Side-chain variants of a minibinder against a Helicobacter organic solvent tolerance-like protein

The starting design is a 63-residue minibinder that sits along a β-strand of its target, the organic solvent tolerance-like N-terminal domain-containing protein from Helicobacter. All complexes described here are computed models, and every binding outcome is a prediction drawn from them rather than a measurement.

Target sequence: MTHTLLKLMPILLLCAFAWGKEEVLQVSAKNFQSDMKKGITELNGEVVVTKGGDTLWADKVIIETDKKNRPQKYTAIGNVRFHTKMPDKEMKGKAKKAIYDVAKDEYQLIDNAMIEEIGKQNTIKGNVIVFNPQTQEASIKGSNQKPGVITFIIEDKKQDQ

Starting design: MLIIEIIVNGEVIEATPDFPGGSNIARKRKNNIVIEILRTDDGLRIRVYKDGELVEEVDVKEQ

This is the structural model for those sequences.
């Protein structure tokens, strides 16, 4: 028995996808209000923002645009969580507030901030974390009451036979 | 202030970036784990060794 035609179809589909796909910004929320003259859009209630492999959840998101209606800054407020996929790892994070600056390609996580590497469960905690997912660079600030904390989870010795 | 925690089988090992005498390196050893914290031009480099092998390395920038 041969299944040669089935194998060839997946290869052809990959070629087609490589030529015609762009990342799509998708947003869902319970309601929104937009002021095009001020360049401000507010999204309220169970907000989900996706682009490529990245997802952000929040209670509220404010999008600021320039005069050509291009996004410049995202501000997420309330129960903020995100998941980002990088070439060699996946990261998730949380904070009370987050700011994404489009020009800098940087996330700023504010108030009880945490980032975790999925799979290894290594974590970064602080009052403010600035994170660039492209470079994987981070900076961490504690507060007067609580230090910043980096935690590594290390497997101990292999099981003896 | 920054704290580095290593958790091995529920046991916590802590290190801080204390650099005695103007050195650029701080080390903490417990059992088979060594934590090195290196001062770099723009921040810190944190290395974790298990049984002499490097198992984690992270750079942290100062703002």
């Amino acid at each position: 028995m041969t299944h040669t035609l089935l194998k060839l179809m997946p290869i052809l589909l990959l070629c087609a996808f490589a030529w015609g796909k762009e990342e799509v910004l998708q947003v869902s929320a319970k309601n929104f209000q937009s002021d095009m003259k001020k360049g401000i859009t507010e999204l309220n209630g169970e907000v989900v923002v996706t682009k490529g492999g990245d997802t952000l959840w929040a209670d509220k998101v404010i999008i600021e645009t320039d005069k050509k209606n291009r996004p410049q800054k995202y501000t997420a407020i309330g129960n903020v969580r995100f998941h980002t996929k990088m070439p060699d790892k996946e990261m998730k994070g949380k904070a009370k507030k987050a700011i994404y600056d489009v020009a800098k390609d940087e996330y700023q996580l504010i108030d009880n901030a945490m980032i975790e590497e999925i799979g290894k469960q290594n974590t970064i905690k602080g009052n403010v974390i600035v994170f660039n997912p492209q470079t994987q660079e981070a900076s961490i600030k504690g507060s007067n009451q609580k230090p910043g904390v980096i935690t590594f989870i290390i497997e101990d010795k292999k099981q003896d036979q | 202030m920054l704290i580095i925690e290593i958790i091995v089988n529920g046991e916590v090992i802590e290190a801080t970036p204390d650099f005695p005498g103007g050195s650029n390196i701080a080390r903490k050893r417990k059992n088979n784990i060594v934590i090195e914290i290196l001062r770099t031009d723009d921040g810190l480099r944190i290395r974790v060794y298990k049984d002499g092998e490097l198992v984690e390395e992270v750079d942290v920038k100062e703002q």

The binder's N-terminus and first strand pair with the target through backbone hydrogen bonds to Gly148, Ile150, Phe152 and Ile154. Side chains from binder strands 1, 5 and 6 gather around target Phe152. Farther along strand 6, binder Val60 rests on target Ile140, while binder Lys61 forms a salt bridge with Glu137 and a backbone hydrogen bond with Ala138. Throughout, residues numbered above 63 belong to the target. Each variant is compared with the reference, the best design so far, which is initially the starting design.

1. V8H, at the end of strand 1, is predicted to improve binding. Valine lies against target Ile154, and histidine keeps that contact while adding a hydrogen bond to target Asp156. A side chain that can both pack and hydrogen bond probably suits this boundary between a hydrophobic strand and an acidic loop. Although binder Glu5 loses contact with Val149, the variant becomes the reference.

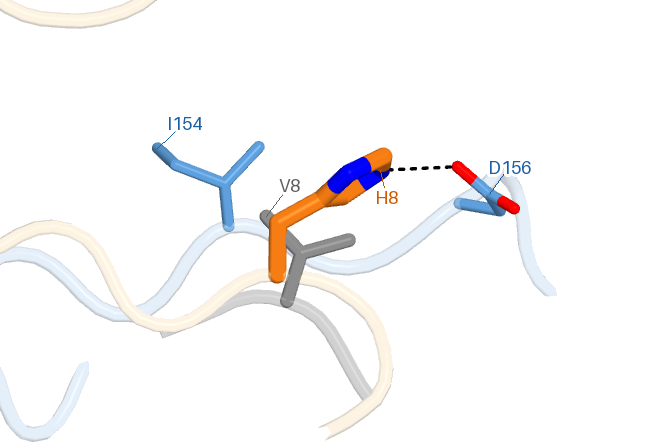
V8H is shown beside target Ile154 and Asp156, with the old side chain in gray, the new one in orange and target residues in blue. Only one of the repeated predictions is pictured each time, with dashes for its possible hydrogen bonds; a bond that most other predictions lack is treated as absent in the text.

2. With V58M in strand 6, computed binding goes up. Valine reaches only target Phe152, whereas methionine also meets Ile124 and Ile150. The longer, flexible side chain appears to fill this hydrophobic patch more completely, and the mutation is carried forward.

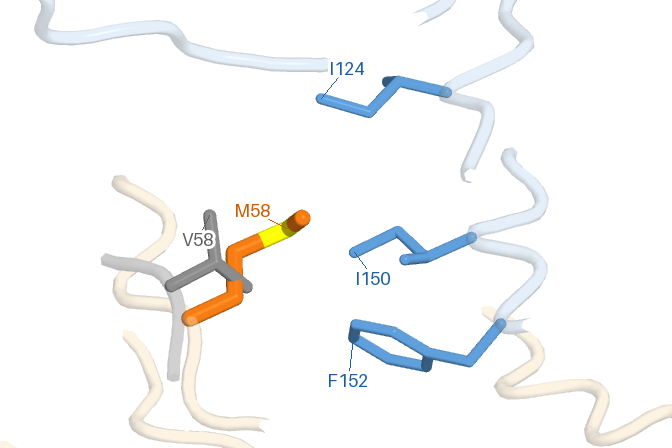
V58M is shown with target Ile124, Ile150 and Phe152.

3. K50Y and E56W together are predicted to impair binding severely. In strand 5, Lys50 had a salt bridge to target Asp156 and a hydrogen bond to the Glu155 backbone, which tyrosine exchanges for packing against Ile154. In strand 6, tryptophan keeps Phe152 and adds Ile150 but gives up the hydrogen bond to Asn122. Binder Asn9 also loses its bond to Asp156, and Ile4 leaves Phe152. The new hydrophobic contacts seem a poor trade for these interactions, and neither mutation is kept.

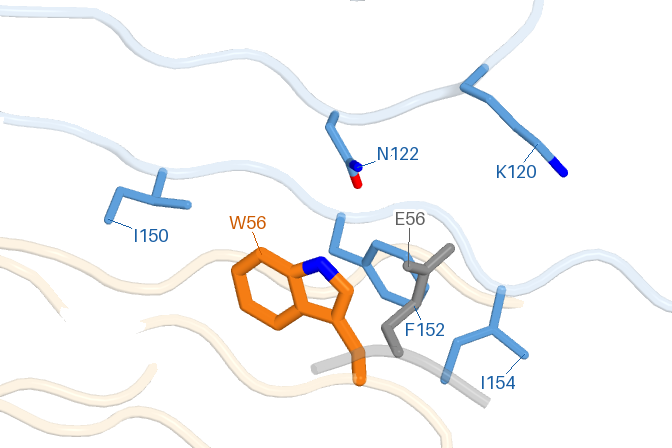
E56W is shown with target Lys120, Asn122, Ile150, Phe152 and Ile154.

4. Combining M1L and L2M at the N-terminus lowers computed binding. Position 1 retains its backbone hydrogen bond to target Gly148 but no longer touches Pro147, and position 2 holds Ile150 while losing Gly148. Looser packing at the start of the paired strand may be responsible, though the two effects cannot be separated. The reference stands.

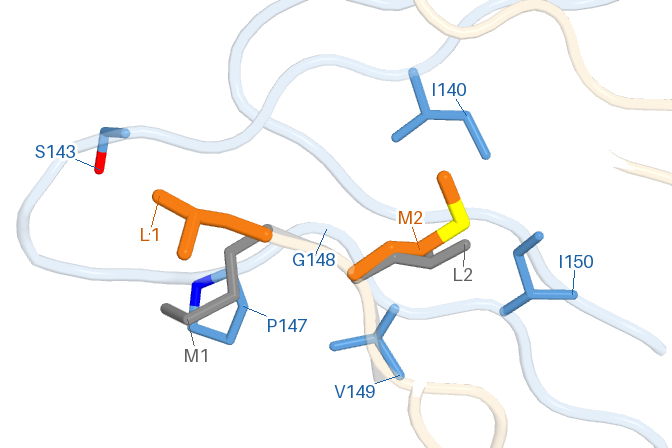
M1L and L2M are shown with target Ile140, Ser143, Pro147, Gly148, Val149 and Ile150.

5. For N9W with M58G, computed binding goes down sharply. The model cannot place this variant reliably, so its contacts are unknown. In the reference, loop residue Asn9 hydrogen bonds to target Asp156, and Met58 covers Ile124, Ile150 and Phe152. Glycine cannot supply that packing and tryptophan is a bulky substitute for asparagine, so either could contribute. Both are discarded.

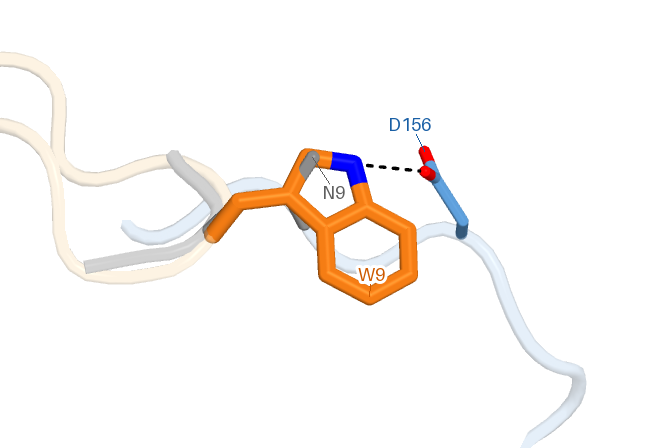
N9W is shown with target Asp156.

6. V60I, in strand 6, leaves computed binding about the same. Isoleucine preserves the contact with target Ile140 and extends to Ile150. The site apparently has room for another methyl group without rewarding it, and Val60 stays.

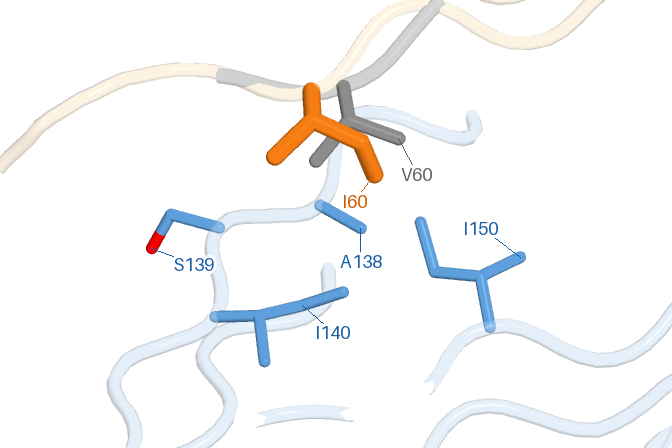
V60I is shown with target Ala138, Ser139, Ile140 and Ile150.

7. M1G paired with I3L is predicted to improve binding. Both positions give up contact with target Pro147 while keeping their backbone hydrogen bonds, and Leu3 now lies against Val149. Elsewhere, binder Lys61 loses contact with Ser139. Leucine may fit better across the paired strands, or glycine may relax the terminus, but neither is tested alone. Both enter the reference.

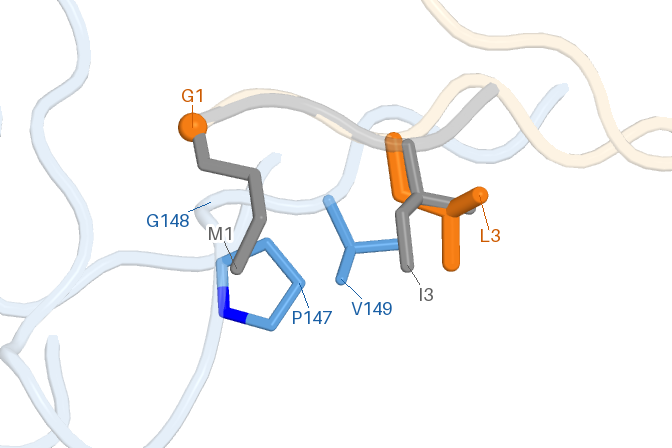
M1G and I3L are shown with target Pro147, Gly148 and Val149.

8. Computed binding goes down with I7T in strand 1. The backbone bonds to target Phe152 and Ile154 persist, as does contact with Ile153, but packing against Thr151 is lost. The smaller, more polar threonine probably covers this face of the target strand less well, so Ile7 is retained.

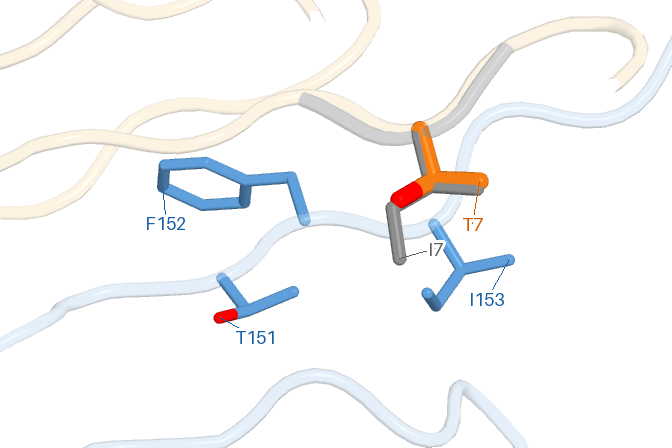
I7T is shown with target Thr151, Phe152 and Ile153.

9. L2F and I4V, both in strand 1, are predicted to impair binding greatly. Phe2 keeps target Gly148 and reaches Ile140, and Val4 keeps Phe152, but neither touches Ile150 as Leu2 and Ile4 do in the reference. Binder Ile7 also loses Ile153. Poorer burial of Ile150 is a plausible cause, and the reference is unchanged.

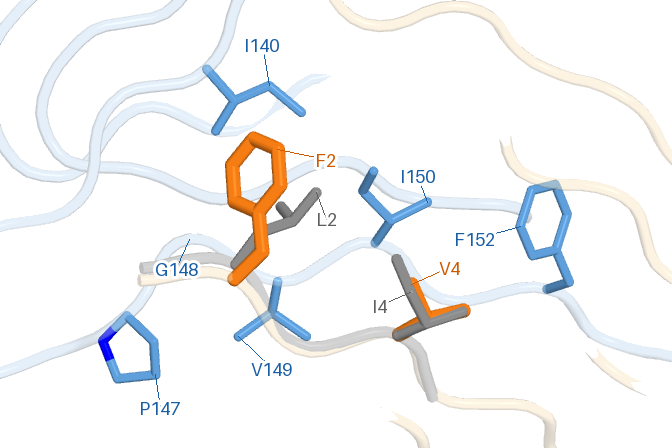
L2F and I4V are shown with target Ile140, Pro147, Gly148, Val149, Ile150 and Phe152.

10. E57K, in strand 6, makes no appreciable difference to predicted binding. Glutamate has no consistent target partner, and lysine only grazes Phe152. Elsewhere, binder Leu2 gains Ile140 and Val48 loses Ile154. The charge reversal seems too peripheral to matter by itself, and this variant is not adopted.

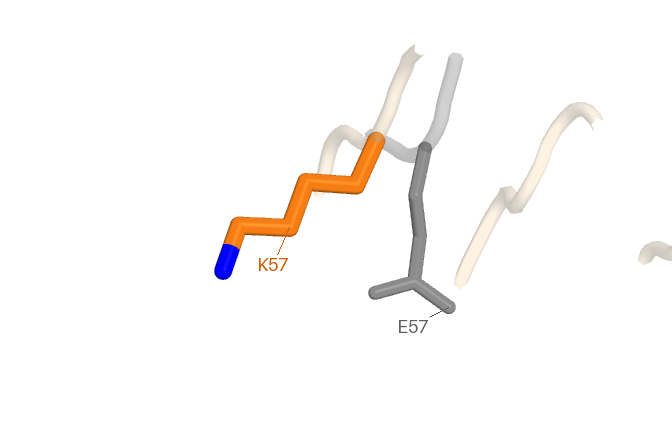
E57K is shown with no target residue near enough to be drawn.

11. With V60F and Q63S, computed binding falls steeply. Phenylalanine adds target Ile124, Ala138 and Ile150 to the existing Ile140 contact. At the binder's C-terminus, serine loses glutamine's hydrogen bond to Ser139 and only brushes Ser139 and Lys141. The aromatic ring may crowd its site despite touching more of it, although the contacts alone do not establish this. Neither mutation is kept.

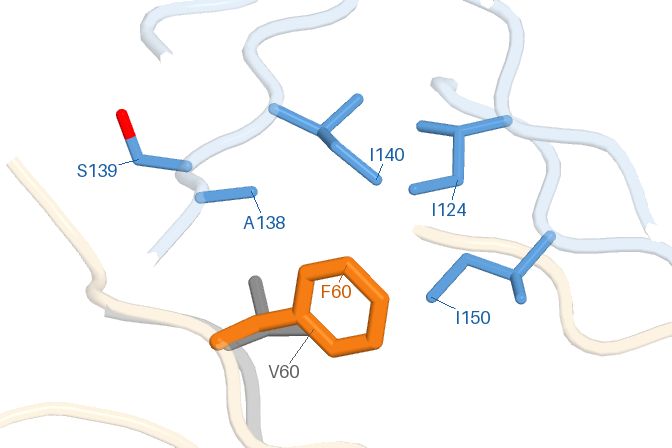
V60F is shown with target Ile124, Ala138, Ser139, Ile140 and Ile150.

12. Q63A leaves predicted binding essentially level. Alanine gives up the hydrogen bond and packing with target Ser139 and scarcely reaches Lys141, so these terminal contacts appear dispensable. This points indirectly to V60F as the main liability in the preceding variant. The reference keeps Gln63.

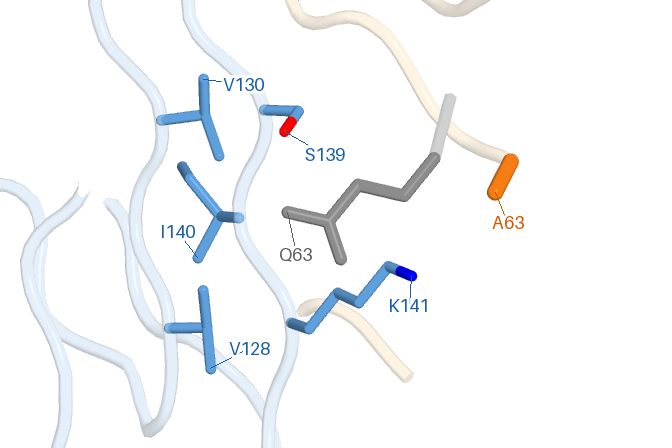
Q63A is shown with target Val128, Val130, Ser139, Ile140 and Lys141.

13. E5A, in the middle of strand 1, is predicted to impair binding. Backbone pairing with target Ile150 and Phe152 survives, but alanine neither hydrogen bonds to Thr151 nor packs against it. The glutamate side chain therefore seems to reinforce the strand pairing, and it is retained.

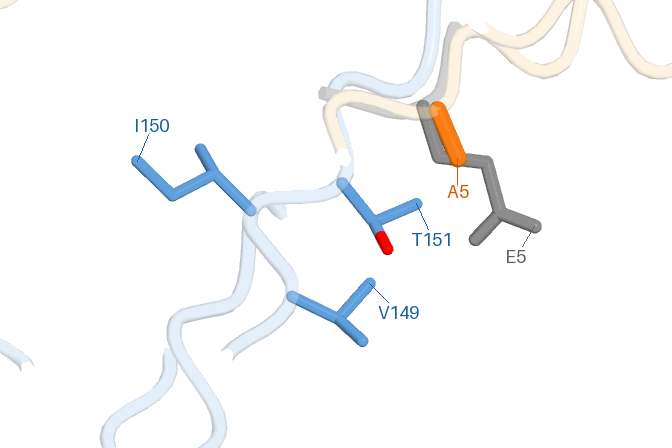
E5A is shown with target Val149, Ile150 and Thr151.

14. I4T causes a large drop in computed binding. Isoleucine spans target Ile150 and Phe152, whereas threonine reaches only Phe152 and brings a hydroxyl into hydrophobic surroundings. Valine loses the same contact in variant 9, which suggests that the full nonpolar bulk of isoleucine matters here. Ile4 stays.

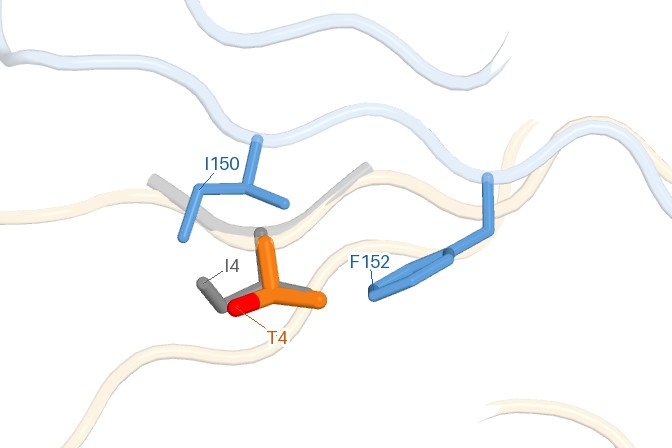
I4T is shown with target Ile150 and Phe152.

15. When E57K is combined with E62D, computed binding goes up. Neither original glutamate has a stable target contact, and Lys57 and loop residue Asp62 merely skim Phe152 and Ser139, respectively. Farther away, binder Asn9 gains hydrogen bonds to the backbones of Ile154 and Asp156, and Ile33 takes over from Val48 against Ile154. Since E57K alone is neutral, the gain seems to require E62D, by itself or with Lys57, though the local contacts do not explain it. Both mutations are carried forward.

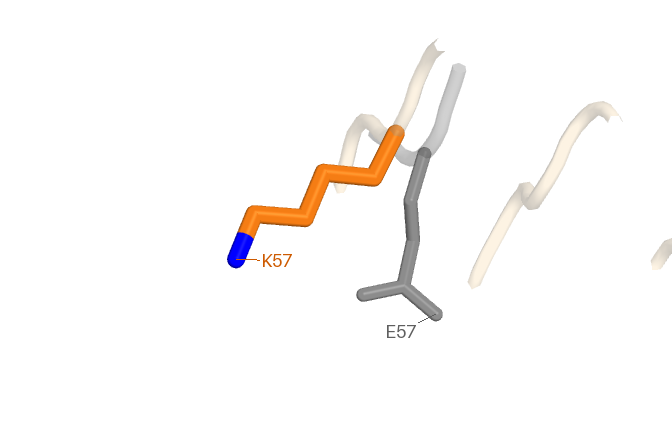
E57K is shown alone, as no target residue lies close enough to be drawn.

16. Computed binding holds about steady with Q63E. Glutamine rests against target Ser139 and Lys141, while glutamate makes only a glancing contact with Ser139, and binder Ile33 loses Ile154. As with alanine, the terminal side chain appears to matter little, and the reference stands.

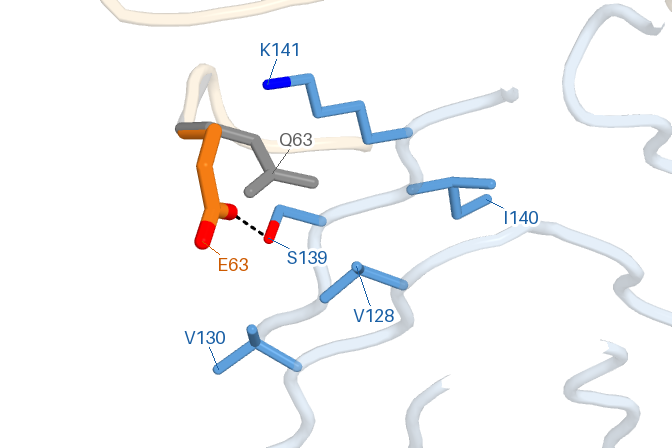
Q63E is shown with target Val128, Val130, Ser139, Ile140 and Lys141.

17. E5D with I33A is predicted to impair binding strongly. Aspartate still touches target Thr151 but loses the hydrogen bond, perhaps because it is too short. In strand 4, alanine no longer reaches Ile154. New contacts from binder Ile4 to Ile150, Val48 to Ile154 and Lys50 to the Glu155 backbone do not appear to compensate. Each mutation's share is unresolved, and both are dropped.

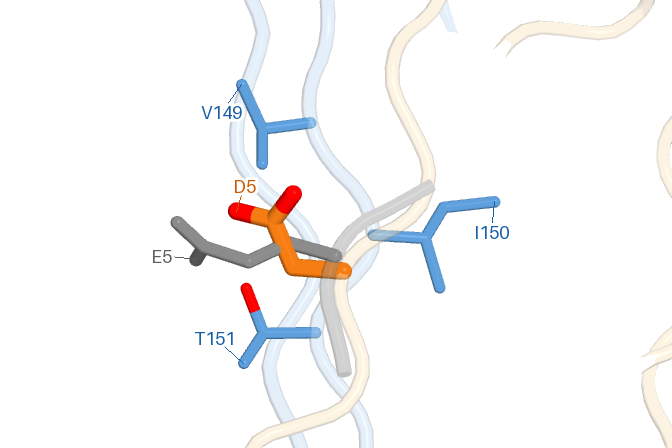
E5D is shown with target Val149, Ile150 and Thr151.

18. M58Y together with D62A sends computed binding down. Tyrosine meets target Ile124, Ile150 and Phe152 just as methionine does, and alanine loses only a faint contact with Ser139, so the contacts offer little explanation. A rigid ring may fit the patch less well, or Asp62 may contribute indirectly, as variant 15 suggests. The reference is retained.

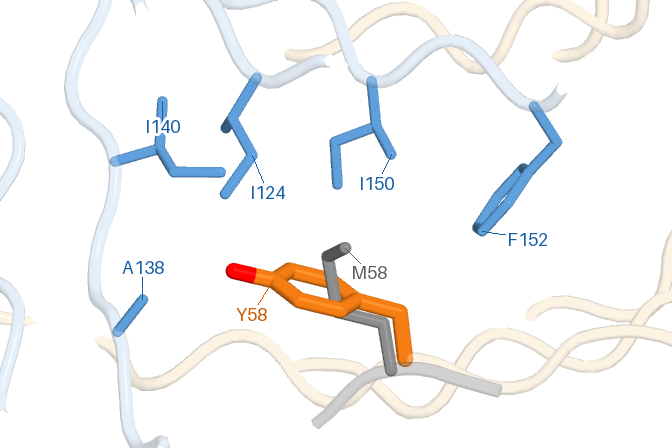
M58Y is shown with target Ile124, Ala138, Ile140, Ile150 and Phe152.

19. V60A is predicted to impair binding. Alanine loses target Ile140 and makes only slight contact with Ala138. Taken with the isoleucine and phenylalanine variants, this suggests a site suited to a medium-sized aliphatic side chain. Val60 is kept.

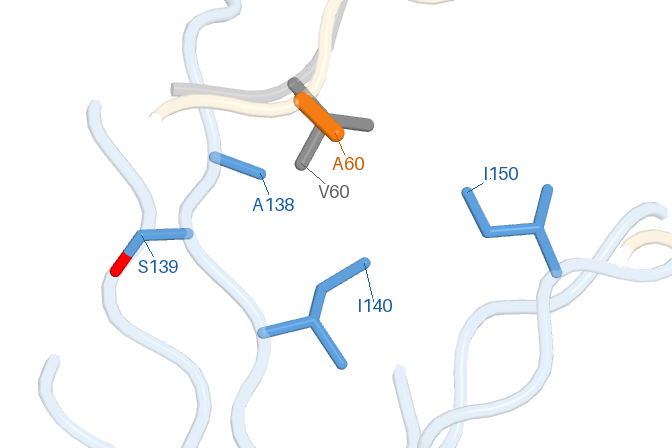
V60A is shown with target Ala138, Ser139, Ile140 and Ile150.

The best design overall is variant 15, which carries M1G, I3L, V8H, E57K, V58M and E62D. Its predicted binding is far better than that of the starting design, and its interface is modelled with confidence.

Final design: GLLIEIIHNGEVIEATPDFPGGSNIARKRKNNIVIEILRTDDGLRIRVYKDGELVEKMDVKDQ

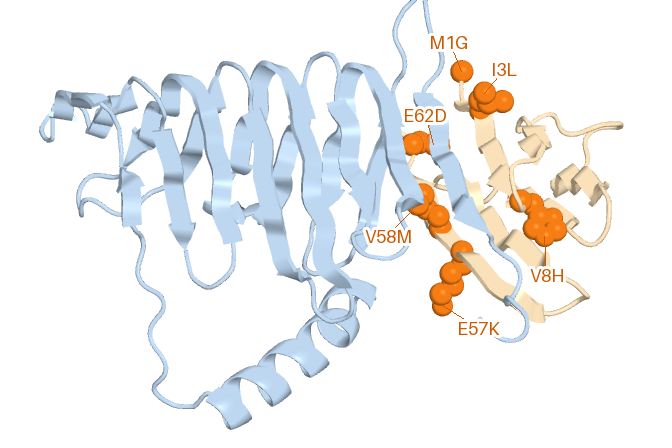
The whole final complex is shown with the target in pale blue, the binder in pale orange and the side chains that differ from the start as orange spheres.

Against this target, the predictions favor a binder strand paired with the backbone from Gly148 to Ile154 and supported by well-fitted hydrophobic side chains. On the binder, these are Ile4 beside target Phe152, Ile7 over Thr151 and Ile153, a flexible Met58 across Ile124, Ile150 and Phe152, and valine or isoleucine at position 60 against Ile140. Leucines at positions 2 and 3, Gly1 and Asp62 are also favored, though only on the evidence of paired mutations. Polar side chains complete the modelled interface, with Glu5 bonding to target Thr151, Glu56 engaging Lys120 and Asn122, and His8, Asn9 and Lys50 surrounding Asp156. Position 63 tolerates alanine or glutamate. The predictions argue against shrinking the side chains at positions 4, 5, 7 and 60, and against trading polar partners or snug aliphatic packing for bulky aromatics: every variant that introduces phenylalanine, tyrosine or tryptophan, always alongside another mutation, has lower computed binding.